Side-chain substitutions in a minibinder against a Bacillus DUF4046 protein

The starting design is a 71-residue minibinder that lays its third strand along the N-terminal segment of its target, a DUF4046 domain-containing protein from Bacillus. All structures and binding outcomes described here are computational predictions rather than measurements.

The target sequence, which may be one domain of the protein, is: MQIKAITIEEIYQEILDGKRIRFPPNTWKLDKNNEMAKRVTRYLVTNILNWNEEEIKQNWNNALIAKYRLRGVLKHKYENSPYGMINDLYPNRFKEWEFKMTPLNFWTKKKPYNY

The starting binder sequence is: EEYDSIYINEPDPNSPDGKIVLVSVIRPGVPVGFYLIENTPEAIKEFIKYLRKEGKIEGKVKVREASPDDD

Backbone model:
């Protein structure tokens, strides 16, 4: 077959394997309703990390997202908000205050008081 | 914007001779589609015919080269 469809998850796996440097240009800009963003986020949480809710609340943060090569998604689709990113994937599953918070997040544009 | 577009991206890292490229198929209101095809004028024309036959693009299509700095 000279024409082969490939998924955003397959492209993401190539990036994680070091075979590809970045997602195709404009992928996130053209991602309607964050459908591609949610697919790669789900792939990371379930297929790569296989985390339950407690593990997500303890470990989901900017540094982890960057480590797993999704900094672009976080920046372009979620205003650098890890909570926004996971809440879009799992609406109404988590309260923002349930996530482990570091002192560095205190000084971001995001308000720390979401009680 | 108003046209369906095909972006020619970086070569497929698994290509035996480096002649297979990743392409993004962009349609207004439709999630981006990704494909691996040969990067030749003939293969691109056949790819466009394939997409039309499958109903995956309509009308005139712009073929563009993606810039590495567009991310």
């Amino acid at each position: 077959m000279q024409i082969k469809a490939i998924t955003i998850e397959e492209i993401y796996q190539e990036i994680l394997d070091g075979k590809r440097i970045r997602f195709p240009p404009n992928t996130w800009k053209l991602d309607k309703n964050n459908e591609m963003a949610k697919r790669v986020t789900r792939y990371l949480v379930t297929n790569i990390l296989n985390w339950n809710e407690e593990e997500i609340k303890q470990n989901w943060n900017n540094a982890l997202i960057a480590k797993y090569r999704l900094r672009g998604v976080l920046k372009h689709k979620y205003e650098n908000s890890p909570y926004g990113m996971i809440n879009d994937l799992y609406p109404n599953r988590f309260k923002e205050w349930e996530f482990k918070m570091t002192p560095l997040n205190f000084w971001t544009k995001k308000k720390p008081y979401n009680y | 914007e108003e046209y369906d577009s095909i972006y020619i991206n970086e070569p497929d890292p698994n290509s035996p001779d480096g002649k297979i490229v990743l392409v993004s198929v962009i349609r207004p209101g439709v999630p981006v589609g990704f494909y691996l095809i040969e990067n030749t004028p003939e293969a691109i024309k056949e790819f466009i015919k394939y997409l039309r036959k499958e109903g995956k693009i309509e009308g005139k299509v712009k073929v563009r080269e993606a810039s590495p700095d567009d991310d």

Two backbone hydrogen bonds hold the strand in register, joining binder Phe34 to target Ile6 and binder Leu36 to target Lys4. The Phe34 side chain sits among the target's Ile6, Ile8, Ile11, Pro24 and Met36. On one side, binder Ile37 and the helix residues Phe47 and Tyr50 gather around target Ile3. On the other, binder Ile26 and Val32 rest against target Leu30. Each mutant is made from, and compared with, the working design, meaning the best design so far.

The first mutant carries D71E, and predicted binding is unchanged. Asp71, the last residue of the binder, only grazes target Pro25, Trp28 and His76. Glutamate keeps the charge, reaches one methylene further and lies against target Arg22, while binder Ala43 picks up a contact with target Met1. Neither brings a clear benefit, perhaps because both involve chain ends, which tend to be mobile. Asp71 stays.

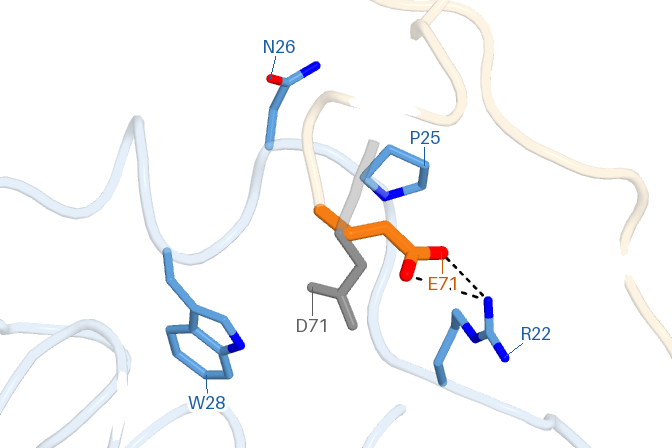
D71E near target Arg22, Pro25, Asn26 and Trp28, with the old side chain in gray, the new one in orange and target residues in blue. The close-ups each come from a single predicted structure, whose polar contacts are dashed; the discussion ignores those that don't recur across predictions.

Y35W, in the third strand, is predicted to be tolerated, without a gain. Tyr35 lies over target Lys4 and Ala5, and the larger indole keeps both contacts while extending to target Ile3. Tyrosine seems already to cover the useful part of this surface, and it is retained.

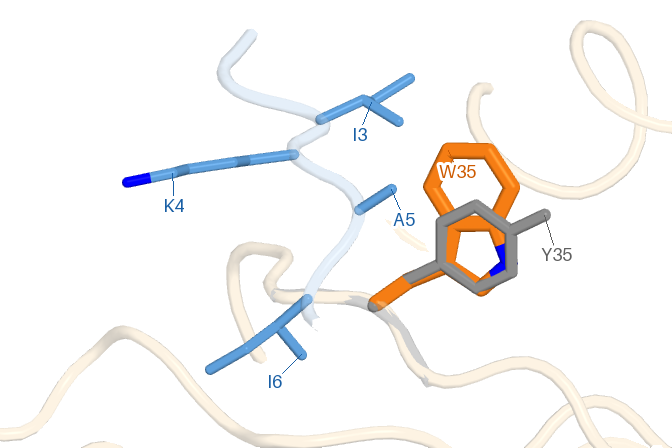
Y35W beside target Ile3, Lys4, Ala5 and Ile6.

With F47Y, in the binder's helix, predicted binding is weaker. Both rings pack against target Ile3, so the contacts do not explain the loss. One possibility is that the added hydroxyl sits in nonpolar surroundings, where it would give up water without finding a hydrogen-bond partner. The working design keeps Phe47.

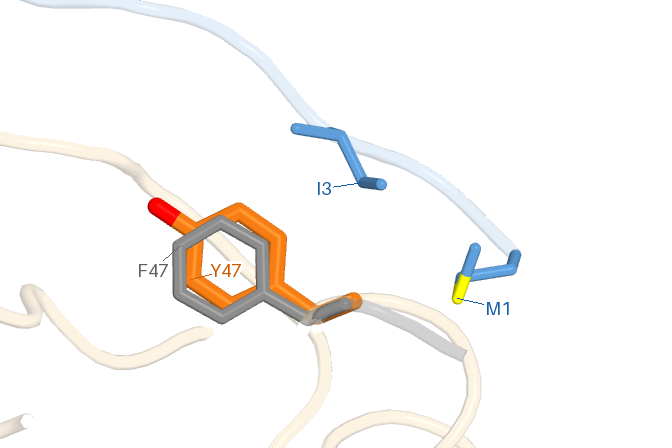
F47Y with target Met1 and Ile3.

E38A leaves predicted binding about where it was. Glu38, in the third strand, makes only marginal contact with target Gln2, and alanine has no persistent partner, although binder Ala43 again meets target Met1. The glutamate side chain appears to contribute little to the interface, and the substitution is not carried forward.

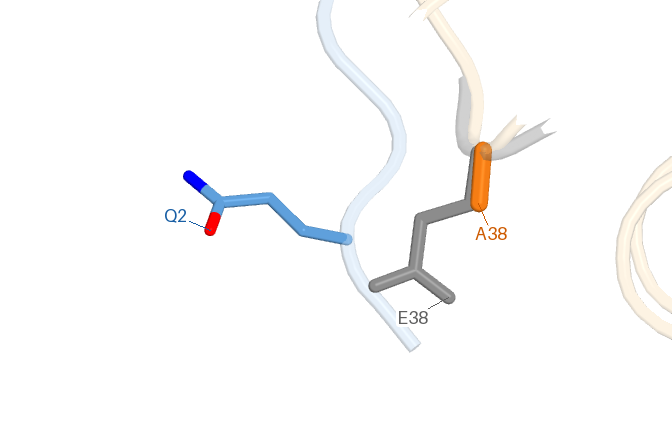
E38A next to target Gln2.

Predicted binding is also unchanged by D70T, in the binder's C-terminal tail. Asp70 brushes target Pro25 and Asn26, whereas threonine brushes target His76. Elsewhere, binder Glu10 forms a salt bridge with target Arg20, and binder Asn14 a hydrogen bond with target Glu14. Such polar pairs compete with water, which may be why they yield no net advantage. Asp70 remains.

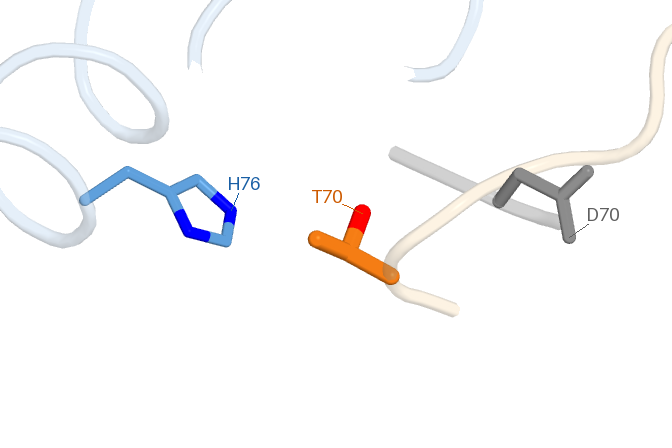
D70T near target His76, with the old binder laid onto the new pose.

F34V is predicted to diminish binding severely. Phe34 combines a backbone hydrogen bond to target Ile6 with packing across the hydrophobic patch of Ile6, Ile8, Ile11, Pro24 and Met36. The mutant cannot be placed reliably on the target, so its contacts cannot be described. Valine is hydrophobic and suits a strand, but it is probably too short to fill the space that the ring occupies. This points to Phe34 as an anchor, and it is kept.

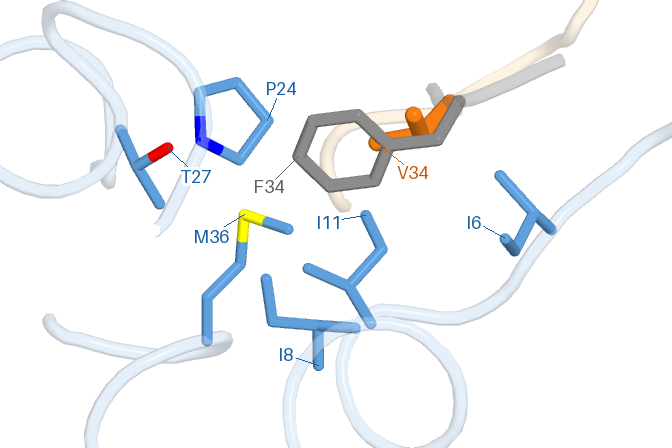
F34V among target Ile6, Ile8, Ile11, Pro24, Thr27 and Met36.

P31L, earlier in the same strand, is predicted to boost binding greatly. Pro31 has no lasting contact with the target. Leucine packs against target Thr27, Leu30 and Met36 and forms a backbone hydrogen bond with Leu30. Further away, binder Pro13 gains target Glu14, and binder Leu22 exchanges target Pro24 for Arg20.

Two effects plausibly combine. The leucine side chain extends the nonpolar packing around Phe34, with which it shares target Met36. Removing proline also restores an amide hydrogen and relaxes a backbone constraint, which may let the main chain pair with the target. This one mutant cannot separate the two effects. It becomes the working design.

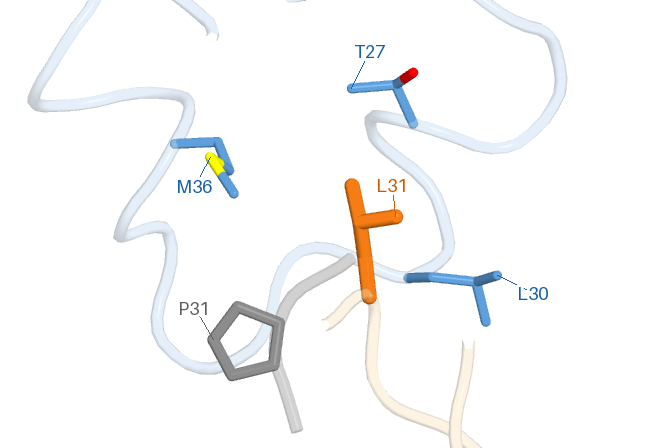
P31L with target Thr27, Leu30 and Met36, the old binder being laid onto the new pose.

On this background, Y7Q makes predicted binding stronger. Tyr7, in the first strand, does not engage the target steadily, but glutamine hydrogen-bonds to the backbone of target Pro25 and to Asn26. Binder Leu22 also regains target Pro24, and binder Asp70 settles against Pro25. A flexible amide can both donate and accept hydrogen bonds, and it probably matches the polar groups of this target loop better than a rigid phenol does. The working design now carries Y7Q+P31L.

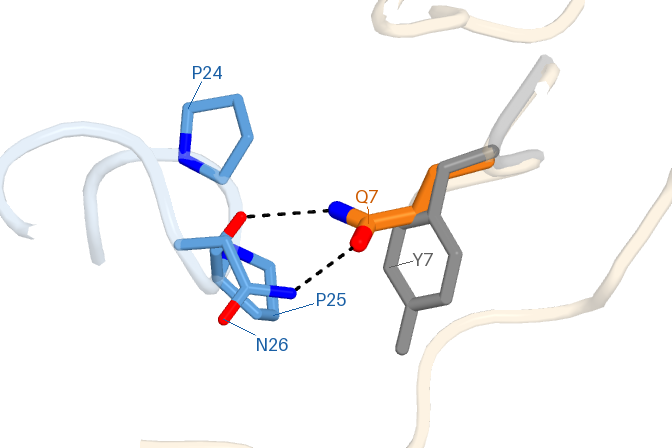
Y7Q beside target Pro24, Pro25 and Asn26.

G29L, in the loop before the third strand, is predicted to be neutral. Leucine only skims target Leu30, as glycine does, and the one new contact lies elsewhere, between binder Tyr35 and target Ile3. Hydrophobic bulk presumably helps only where it can be buried against the target. Gly29 is retained.

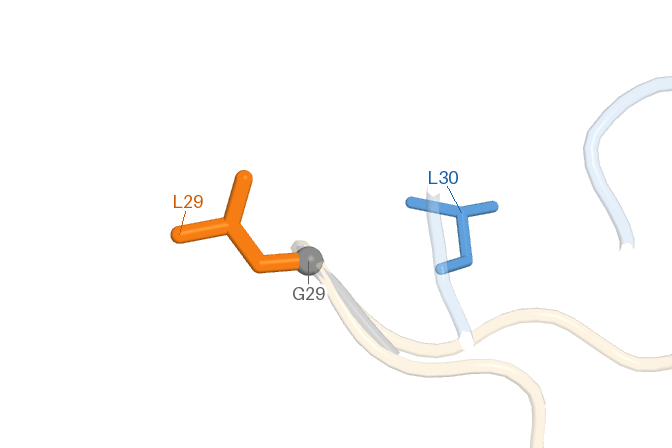
G29L near target Leu30.

For I26M, in the second strand, predicted binding is much the same. Isoleucine and methionine both rest on target Leu30, which suggests that this contact accepts either a branched or an unbranched nonpolar side chain. The working design keeps Ile26.

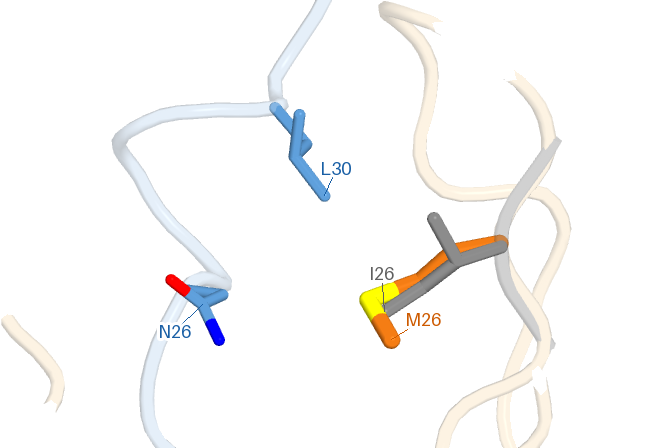
I26M with target Asn26 and Leu30.

The helix substitution E42D has no appreciable effect on predicted binding. Glu42 only just reaches target Met1, and the shorter aspartate makes no stable contact. So faint an interaction apparently costs little to lose. The substitution is not adopted.

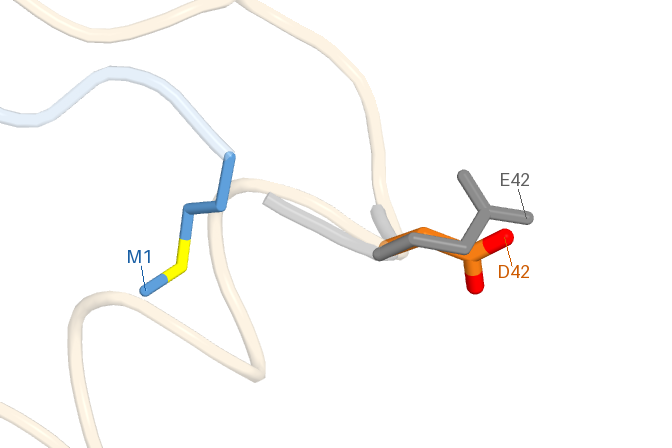
E42D near target Met1.

P11A is predicted to be tolerated but brings no improvement. In this binder loop, proline and alanine alike make only glancing contact with target Arg20. A salt bridge between binder Glu10 and target Arg22 is lost, while binder Tyr35 gains target Ile3. In contrast to position 31, replacing proline here gives the residue no new interaction of its own, and Pro11 stays.

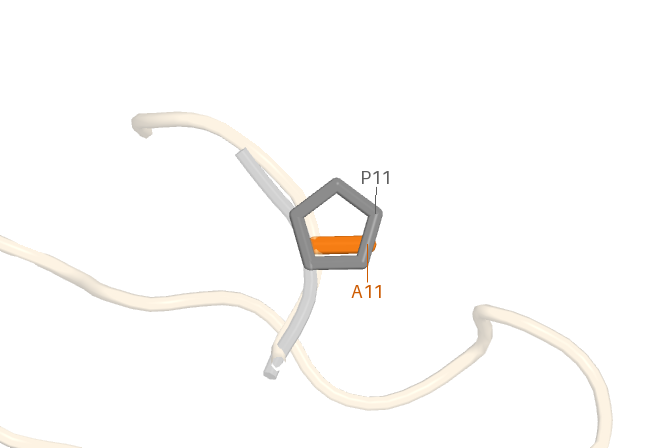
P11A, with no target residue close enough to be drawn.

With L22Q, in the second strand, predicted binding holds level. Leu22 touches target Ile11, Arg20 and Pro24, and glutamine keeps the last two. Nearby contacts rearrange: binder Pro13 trades target Glu14 for Arg20, binder Asp70 gains target Asn26, and binder Asn9 and Glu10 lose target Pro24 and Arg22, respectively. The methylenes of glutamine may replace enough of the leucine packing at this partly polar site. Leu22 is kept.

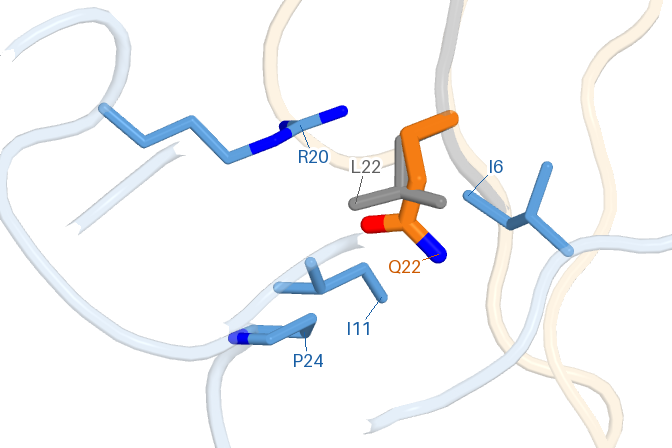
L22Q among target Ile6, Ile11, Arg20 and Pro24.

Y35F neither improves nor reduces predicted binding. Phenylalanine preserves the contacts with target Lys4 and Ala5 and adds Ile3, as tryptophan does, while binder Asp70 gains target Asn26. The tyrosine hydroxyl thus appears dispensable, and all three aromatic rings seem to serve about equally. Tyr35 remains in place.

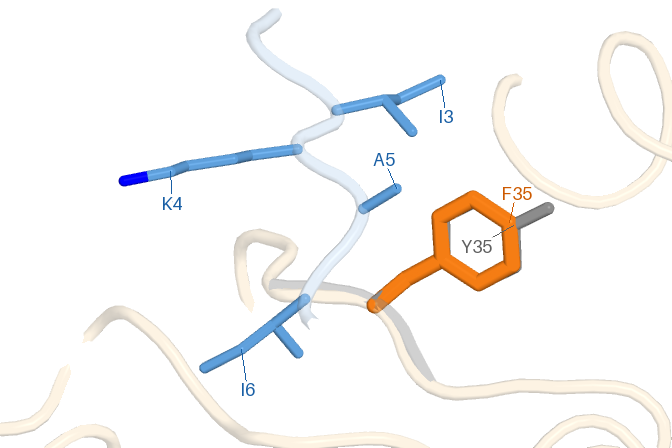
Y35F beside target Ile3, Lys4, Ala5 and Ile6.

At the next position, L36H leaves predicted binding unchanged. Histidine retains the backbone hydrogen bond to target Lys4 and the packing against Ile6, but gives up the packing against Lys4. Binder Leu22 and Tyr35 gain target Ile6 and Ile3, respectively. The main-chain pairing, which either residue can supply, may matter more here than the exact side chain. Leu36 is retained.

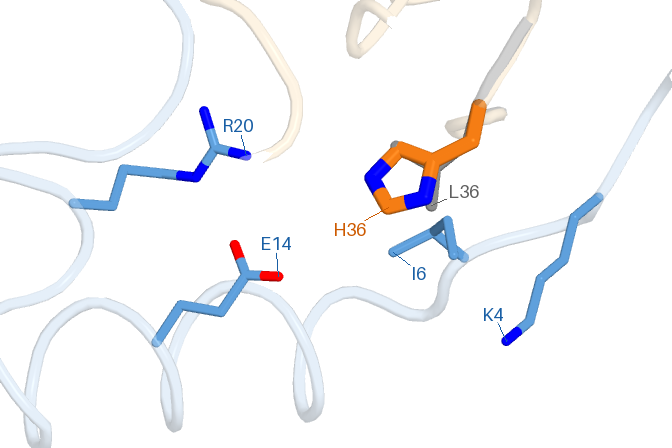
L36H with target Lys4, Ile6, Glu14 and Arg20.

E42I is predicted to make no real difference to binding. Isoleucine loses the faint contact of Glu42 with target Met1 and finds no other, although binder Tyr35 again reaches target Ile3. Together with E42D, this suggests that position 42 lies outside the effective interface. The working design is left as it is.

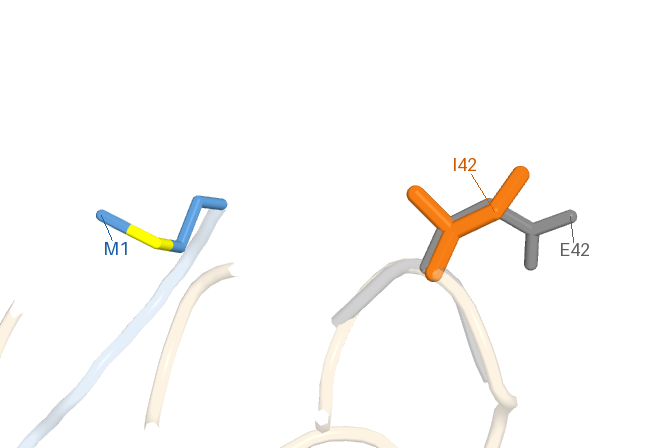
E42I near target Met1.

The best design overall is Y7Q+P31L, with a confidently modelled interface and far stronger predicted binding than the starting design. Its sequence is: EEYDSIQINEPDPNSPDGKIVLVSVIRPGVLVGFYLIENTPEAIKEFIKYLRKEGKIEGKVKVREASPDDD

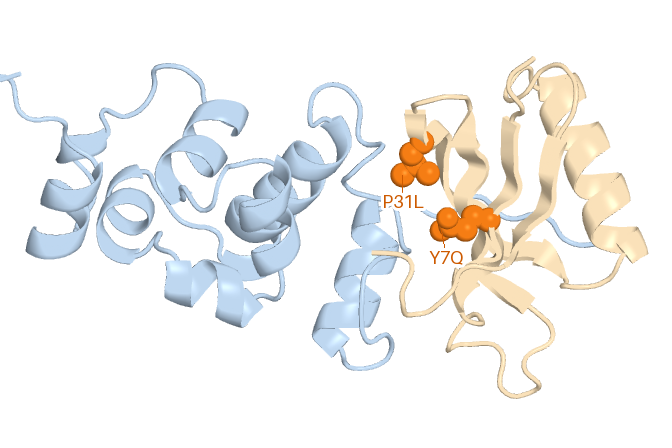
The final complex, with the target in pale blue, the binder in pale orange and the side chains of Gln7 and Leu31 as orange spheres.

Against this target, the predictions favor a binder strand that pairs with the backbone of target Lys4 and Ile6 and sets a large hydrophobic ring, here Phe34, into the patch formed by target Ile6, Ile8, Ile11, Pro24 and Met36. They favor leucine over proline at binder position 31, where it covers target Thr27, Leu30 and Met36 and adds a backbone hydrogen bond. At position 7 they prefer glutamine, which hydrogen-bonds to the target loop at Pro25 and Asn26, and at position 47 a plain phenyl ring against target Ile3.

The changes to avoid are shrinking Phe34 to valine and adding a hydroxyl to Phe47. There is more freedom elsewhere in the binder, where position 35 accepts other aromatics, 26 accepts methionine, 22 glutamine and 36 histidine. The substitutions tried at the peripheral positions 11, 29, 38, 42, 70 and 71 offer no predicted benefit, even when extra contacts appear. What the predictions reward is keeping the hydrophobic anchor while giving unengaged strand positions side chains that match the neighboring target surface, nonpolar beside Leu30 and Met36 and polar beside Asn26.